# Substitutions in a minibinder against the YdaS antitoxin

The target is YdaS, the antitoxin of the YdaST toxin-antitoxin system from Comamonadaceae.

Target sequence: MKLKHWLDQERGRYASMAQHLGVTAGRMSQIADDGVPNKYMLAVRDFTAGSVSLEEMVADRTPELAAPTKESA

The site is a helical surface and the loop that follows it. The helical part offers hydrophobic Met41, Leu42, Leu54 and Val58 among polar Asn38, Lys39, Arg45 and Glu55, and the loop runs on from Arg61. The binder is an 89-residue helical protein.

Starting binder: SLKEAYEEIRRSAKKLLKKPFTEEVAREAFALAALLMLEIKEQGLKNKKLMKEAIDSYNELKKKFRKGEATKEDFEEFFEKMEKIIFND

Predicted complex (target, then binder):
């Protein structure tokens, strides 16, 4: 699922993810809106237990490098 | 740095590839390979020949993966090649 969708499912997730990544609340909001920077992708995958997948985060950044899955099309 | 990004990604890939090599594992392994290529493209390599080799190796892996033919060994060879490229740049 998309990171913003995951964050919106439960109150407090923005704050806990921001703490996990070591970023401010404002920066966390920007990441949710604009896409996950490369350096945070593995941490986001791990903190969400794969609900926000690495495949999705990479596809959002660079579709040409993404895995060729039917669902992503 | 690119070396630090490689080490983090490779650590995740090594843990992943210890699992039985299912379609889900292959898809996640390809996602790790794609992330590494994104890092290589964004941070750059000094040597244009090595950059071409990295891109060509990734495209070869991608072709096999698209056909459902990529093996555990294909991913291991890819990451080993990327290590040599990154650490010899």
């Amino acid at each position: 699922m998309k990171l913003k969708h995951w964050l919106d499912q439960e109150r407090g997730r923005y704050a806990s993810m921001a703490q996990h990544l070591g970023v401010t609340a404002g920066r966390m909001s920007q990441i949710a809106d604009d896409g996950v920077p490369n350096k945070y992708m593995l941490a986001v995958r791990d903190f969400t237990a794969g609900s926000v997948s690495l495949e999705e985060m990479v596809a959002d950044r660079t579709p040409e490098l993404a895995a060729p899955t039917k669902e992503s099309a | 740095s690119l070396k630090e990004a490689y080490e983090e990604i490779r650590r995740s890939a090594k843990k992943l590839l210890k699992k039985p090599f299912t379609e889900e594992v292959a898809r996640e392994a390809f996602a790790l390979a794609a992330l590494l290529m994104l890092e290589i493209k964004e941070q750059g390599l000094k040597n244009k020949k090595l950059m071409k080799e990295a891109i060509d190796s990734y495209n070869e892996l991608k072709k096999k993966f698209r056909k459902g033919e990529a093996t555990k060994e294909d991913f291991e060879e890819f990451f080993e090649k990327m290590e040599k490229i990154i650490f010899n740049d």

The binder lays helix 2 across the site, with helices 1 and 3 alongside. All structures and binding effects here, however plausible, are computed rather than measured. Each step modifies the running best, initially the starting binder, and is compared with it.

## 1. E39Q

Incorporating E39Q is predicted to boost affinity. Binder residue 39, in helix 2, rests against target Asn38 as either glutamate or glutamine. Elsewhere, binder Leu38 gains contact with target Val58, while binder Glu42 loses its salt bridge to target Arg61. A neutral amide of the same length may suit Asn38 better than a carboxylate, though the contacts do not settle this. E39Q is carried forward.

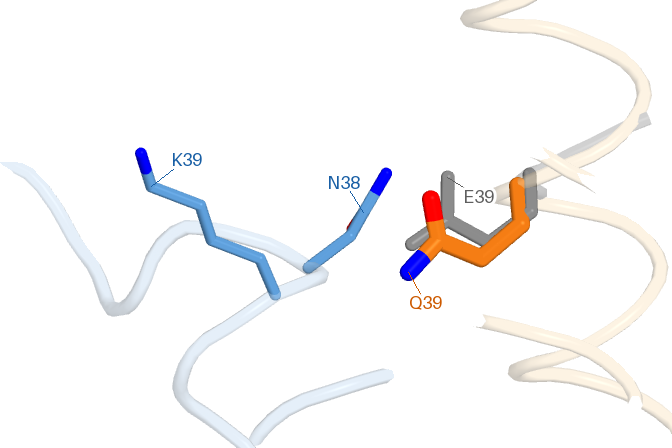
E39Q beside target Asn38 and Lys39, with the old side chain in gray, the new one in orange and target residues in blue. Dashes in these pictures mark polar contacts in a single prediction; the text counts only contacts that most of the models share.

## 2. A31G

Following A31G, the binder is predicted to bind much more weakly. The methyl group of Ala31, in helix 2, fits against target Leu54 and Glu55, which glycine only grazes. Despite some new contacts elsewhere, binder Leu35 loses target Leu54 and binder Ser12 loses its hydrogen bond to target Arg45. Glycine probably leaves a gap and makes the helix less stable. Ala31 stays.

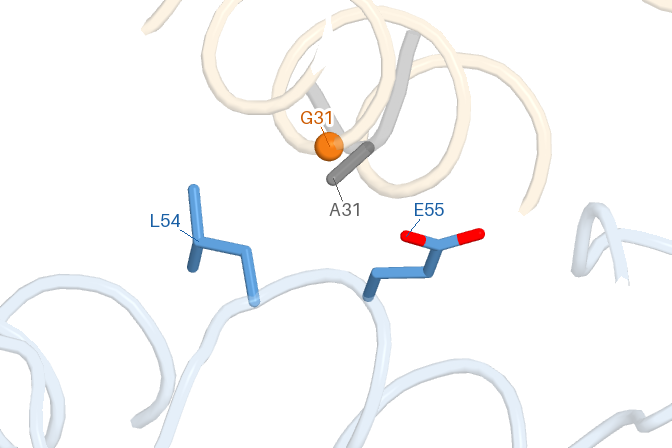
A31G with target Leu54 and Glu55.

## 3. R66H

Status of R66H: predicted affinity is about the same as for the running best. Binder Arg66, in helix 3, lies against target Pro68, whereas histidine finds no lasting partner. Binder Leu35 also slips from target Leu54. The Pro68 contact at the edge of the site appears to contribute little. The substitution is not adopted.

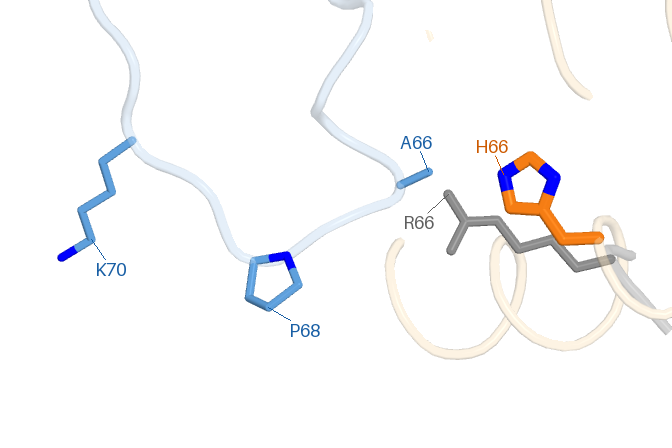
R66H with target Ala66, Pro68 and Lys70.

## 4. E28A+L32A+L38G+R66F

For the binder in complex with the target, E28A+L32A+L38G+R66F is predicted to reduce affinity sharply. Helix 2 loses the salt bridge from Glu28 to target Arg45 and most of the contact between Leu32 and target Leu54. Binder Leu38 spans target Asn38, Val58, Thr62 and Leu65, but glycine merely brushes Asn38.

Binder Phe66 does meet target Leu65 and Pro68, and the binder settles somewhat differently. Stripping side chains from helix 2 is the likely cost, although no single substitution can be blamed. None is kept.

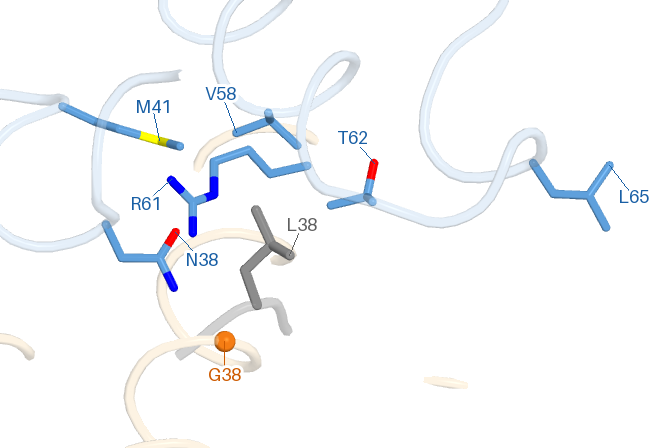
L38G with target Asn38, Met41, Val58, Arg61, Thr62 and Leu65.

## 5. R27K

The R27K variant is predicted to engage the target less strongly than the running best does. Binder Arg27, in helix 2, forms a salt bridge with target Glu55. Lysine keeps the charge but holds no stable contact, and binder Phe65 loses target Pro68. Arginine's longer reach and broad guanidinium group may be what secures the pairing. Arg27 stays.

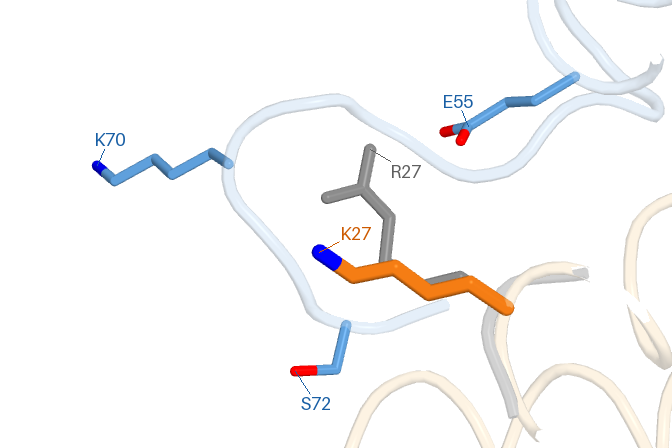
R27K with target Glu55, Lys70 and Ser72.

## 6. R27Q

Against the target, the R27Q variant is predicted to perform worse than the running best. Glutamine, shorter and uncharged, also gives up the bridge to target Glu55, and binder Phe65 again leaves target Pro68. Together with step 5, this suggests that neither positive charge nor hydrogen-bonding ability alone replaces arginine, which is retained.

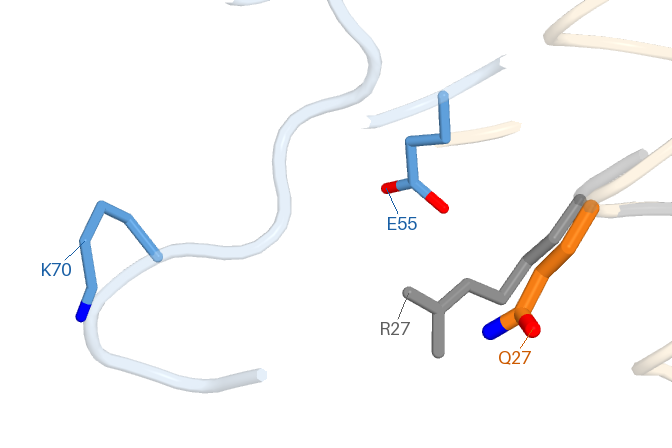
R27Q with target Glu55 and Lys70.

## 7. A5S+Q39E+E60S+E77N

Incorporating A5S+Q39E+E60S+E77N is expected to reduce affinity. Binder positions 5, 60 and 77, in helices 1, 3 and 4, have no persistent contact with the target before or after. Binder residue 39 still meets target Asn38 as glutamate. The decline is consistent with undoing step 1, but the other substitutions could also matter, for example through helix stability. The running best is unchanged.

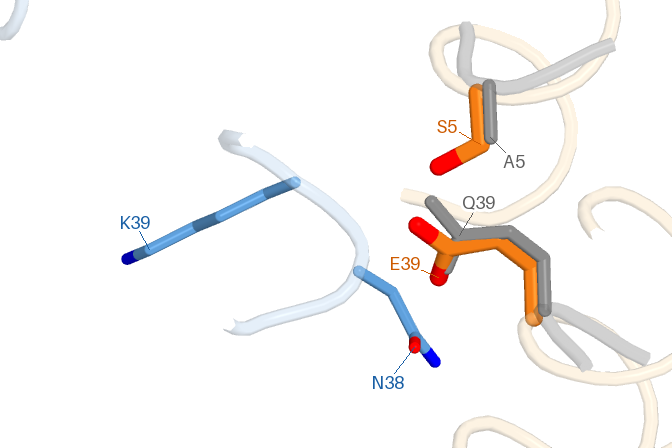
Q39E and A5S, with target Asn38 and Lys39.

## 8. Q39N

Following Q39N, the binder is modelled to bind more weakly. Asparagine keeps the amide but is one methylene shorter, and it scarcely reaches target Asn38. Since glutamate has the length and asparagine has the amide, binder position 39 seems to benefit from having both. Gln39 stays.

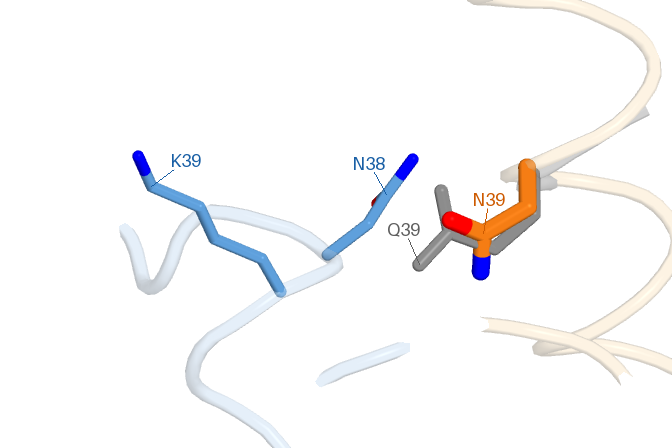
Q39N with target Asn38 and Lys39.

## 9. A34T

Status of A34T: predicted affinity improves over the running best. Binder Ala34, in helix 2, touches target Leu65 in the loop, while threonine sits against target Val58 on the helical surface. Its branched side chain plausibly fills the space beside the valine better.

The gain comes even though binder Phe30 and Phe65 lose target Ala67 and Pro68, and binder Tyr58 loses its hydrogen bond to the backbone of target Leu65. Those outer contacts appear dispensable. A34T is carried forward.

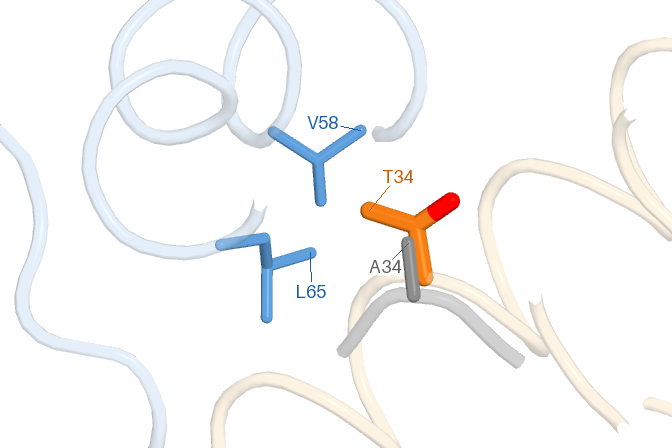
A34T with target Val58 and Leu65.

## 10. R11K+T34A+Q39E+S57A

In the complex, R11K+T34A+Q39E+S57A is predicted to be a strongly affinity-reducing change. Binder positions 11 and 57 stay clear of the target. Binder Ala34 has only a faint hold on target Val58 and Leu65, and Glu39 remains against target Asn38.

Earlier contacts return, including the salt bridge from binder Glu42 to target Arg61 and the hydrogen bond from binder Tyr58, without rescuing the design. Reversing both earlier gains is the simplest explanation, though the individual shares are unknown. The set is discarded.

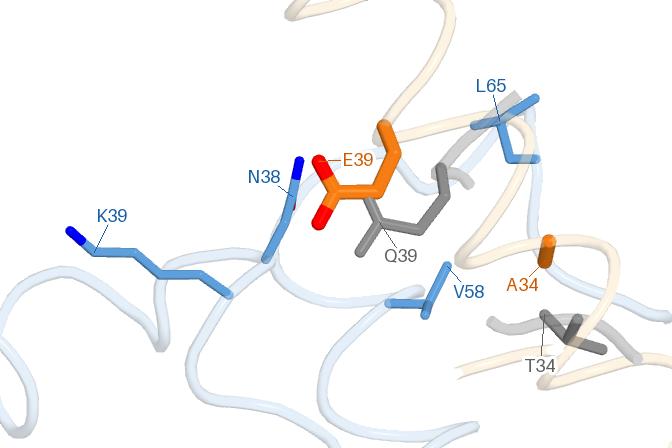
Q39E and T34A with target Asn38, Lys39, Val58 and Leu65.

## 11. Y58F

The Y58F variant is predicted to engage the target about as strongly as the running best does. At binder position 58, in helix 3, either ring leans on target Leu65. Tyrosine's hydrogen bond to the loop is already gone as of step 9, so removing the hydroxyl probably costs little. The running best keeps Tyr58.

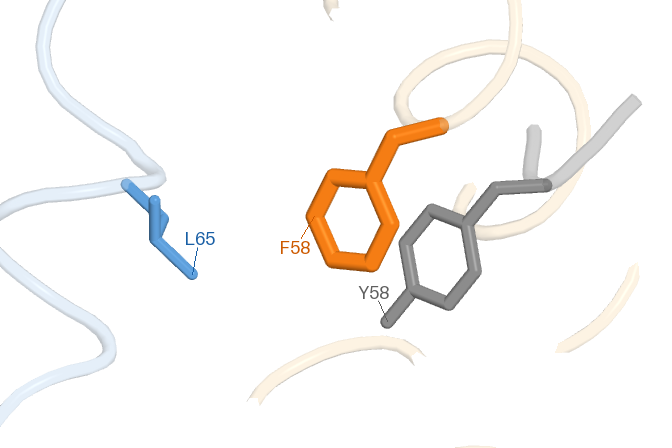
Y58F with target Leu65.

## 12. Y6F+Y58F+N59K+E83K

Against the target, the Y6F+Y58F+N59K+E83K variant is predicted to perform better than the running best. Binder positions 6 and 83 remain outside the interface. The binding geometry adjusts, and the ring at binder position 58 moves from target Leu65 to Pro63 and Glu64. Binder Lys59 reaches target Glu64, where asparagine has no partner.

Binder Thr34, Met37 and Leu38 also close around target Pro63, with Leu38 leaving target Leu65. Enclosing the nonpolar proline ring and placing lysine near an acidic residue could both help. Y58F alone is neutral, so the gain presumably needs at least one of its companions. All four are carried forward.

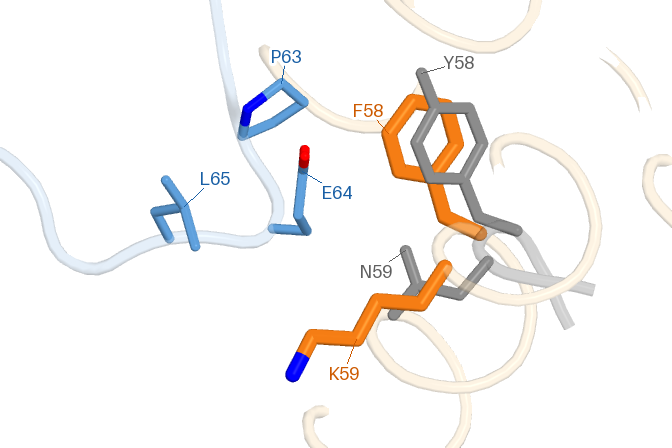
Y58F and N59K with target Pro63, Glu64 and Leu65.

## 13. I55L

Incorporating I55L is predicted to lower affinity. Binder Ile55, in helix 3, contacts target Glu64, and leucine does not. The arrangement changes so that binder Met37, Lys41 and Phe58 all release target Pro63, and Phe58 returns to target Leu65. The two side chains are equal in size, so isoleucine's branching near the backbone may be what supports the fit around the loop. Ile55 stays.

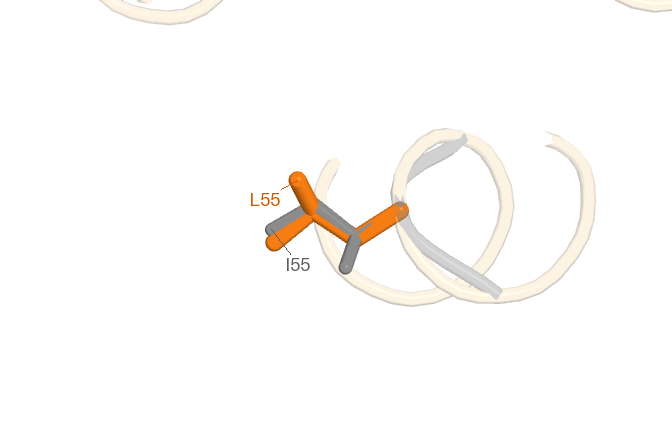
I55L, with the old binder laid onto the new pose and no target residue near enough to draw.

## 14. A31D+M37G+L38K+Q39D

Following A31D+M37G+L38K+Q39D, the binder is expected to bind far more weakly. It docks in a different way. Binder residue 31 leaves target Leu54 and Glu55 and only skims Asn38, while residue 37 loses target Pro63. Binder Lys38 meets target Leu42 in place of leucine's broad patch. Binder Asp39 moves from target Asn38 to Leu42 and Leu54 and pairs with Arg45.

That new salt bridge does not compensate. Charges and a glycine on the nonpolar face of helix 2 probably spoil the original fit collectively. None is kept.

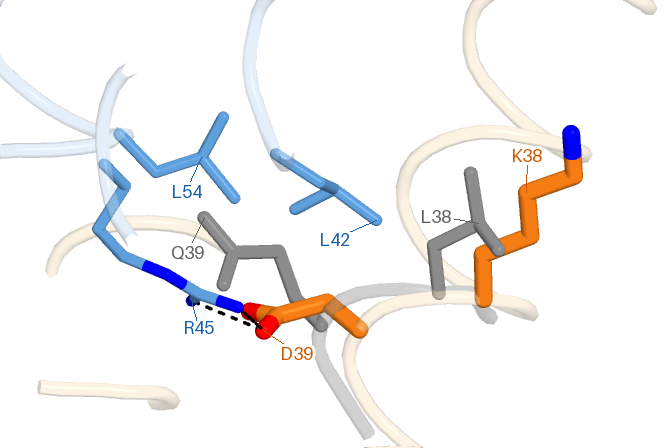
L38K and Q39D with target Leu42, Arg45 and Leu54, the old binder laid onto the new pose.

## 15. L35H

Status of L35H: predicted affinity falls far below the running best. Binder Leu35, in helix 2, nestles among target Asn38, Met41, Leu42 and Leu54. Histidine touches the same residues, but the binder is displaced, and its Thr34 and Met37 lose target Pro63. A flat, polar ring likely suits this largely hydrophobic pocket poorly, even with the same neighbors. Leu35 stays.

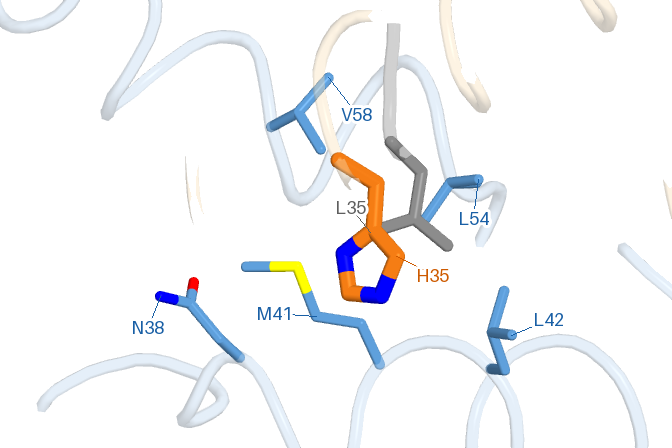
L35H with target Asn38, Met41, Leu42, Leu54 and Val58.

## 16. E42F

For the bound complex, E42F is predicted to be a severely affinity-reducing change. Binder Glu42, in helix 2, hydrogen-bonds to target Asn38. Phenylalanine cannot do so and hardly touches it. As the binder repositions, its Leu35 loses target Leu54, its Thr34 and Met37 lose target Pro63, and its Leu38 and Lys41 meet target Leu65. The polar bond may help hold helix 2 in register, or the ring may simply fit badly. Glu42 stays.

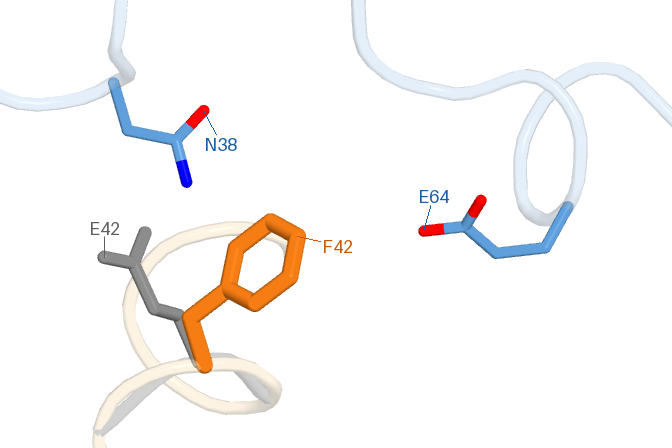
E42F with target Asn38 and Glu64, the old binder laid onto the new pose.

## 17. E28D+L32K+Q39E+E42A

The E28D+L32K+Q39E+E42A variant is predicted to engage the target far less strongly than the running best does. No reliable bound arrangement emerges, so its contacts cannot be read. The substitutions shorten the acid that pairs with target Arg45, put a charge where leucine meets target Leu54, and alter the binder residues 39 and 42 that face target Asn38. Any of these could contribute, and the set is discarded.

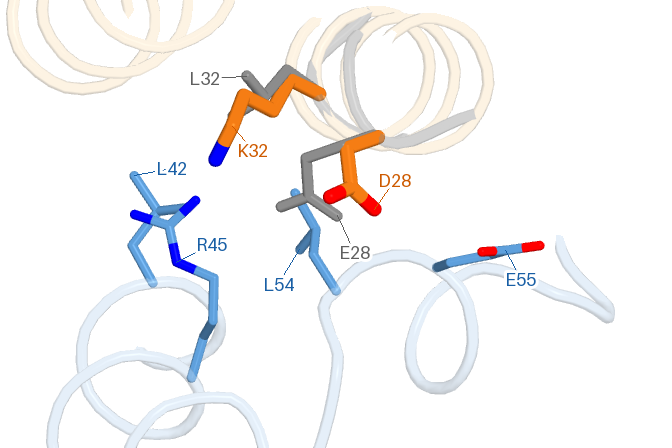
L32K and E28D with target Leu42, Arg45, Leu54 and Glu55, the variant laid onto the earlier design's pose.

## The resulting binder

The overall best is the design from step 12, carrying Y6F+A34T+E39Q+Y58F+N59K+E83K. It is predicted to bind far better than the starting binder, with a confidently modelled interface.

Final binder: SLKEAFEEIRRSAKKLLKKPFTEEVAREAFALATLLMLQIKEQGLKNKKLMKEAIDSFKELKKKFRKGEATKEDFEEFFEKMKKIIFND

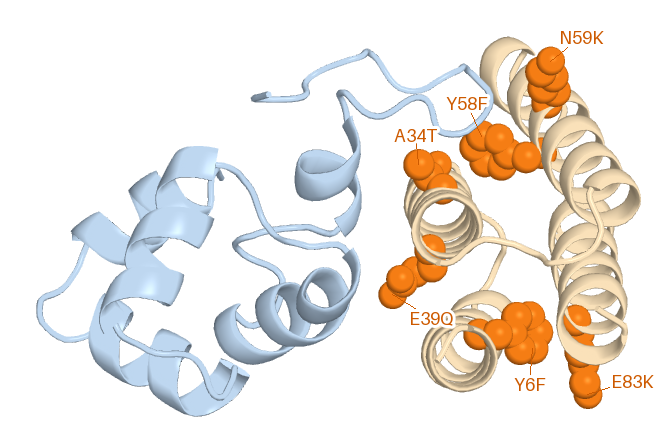
The whole final complex, with the target in pale blue, the binder in pale orange and side chains that differ from the start as orange spheres.

## What the predictions favor for this target

The predictions favor a closely fitted, mostly nonpolar face on binder helix 2. It has Leu35 in the pocket of target Met41, Leu42 and Leu54, Ala31 against target Leu54, and Thr34 against target Val58. Binder Leu32 and Leu38 extend this face, although they are changed only in combinations.

Around it, they favor polar side chains with enough reach: binder Arg27 for target Glu55, and binder Gln39 and Glu42 for target Asn38. Binder Glu28 and Ser12 engage target Arg45, but neither is tested alone.

At the loop, the favored arrangement surrounds target Pro63 with binder Thr34, Met37, Leu38, Lys41 and Phe58. Binder Ile55, Lys59 and Lys62 lie against target Glu64, with Lys62 forming a salt bridge. Contacts farther out, at target Ala67 and Pro68, appear expendable.

The changes to avoid are glycine or charge in the nonpolar face, histidine in the leucine pocket, and an aromatic ring at binder position 42. Even conservative swaps of binder Arg27, Gln39 or Ile55 are predicted to weaken binding.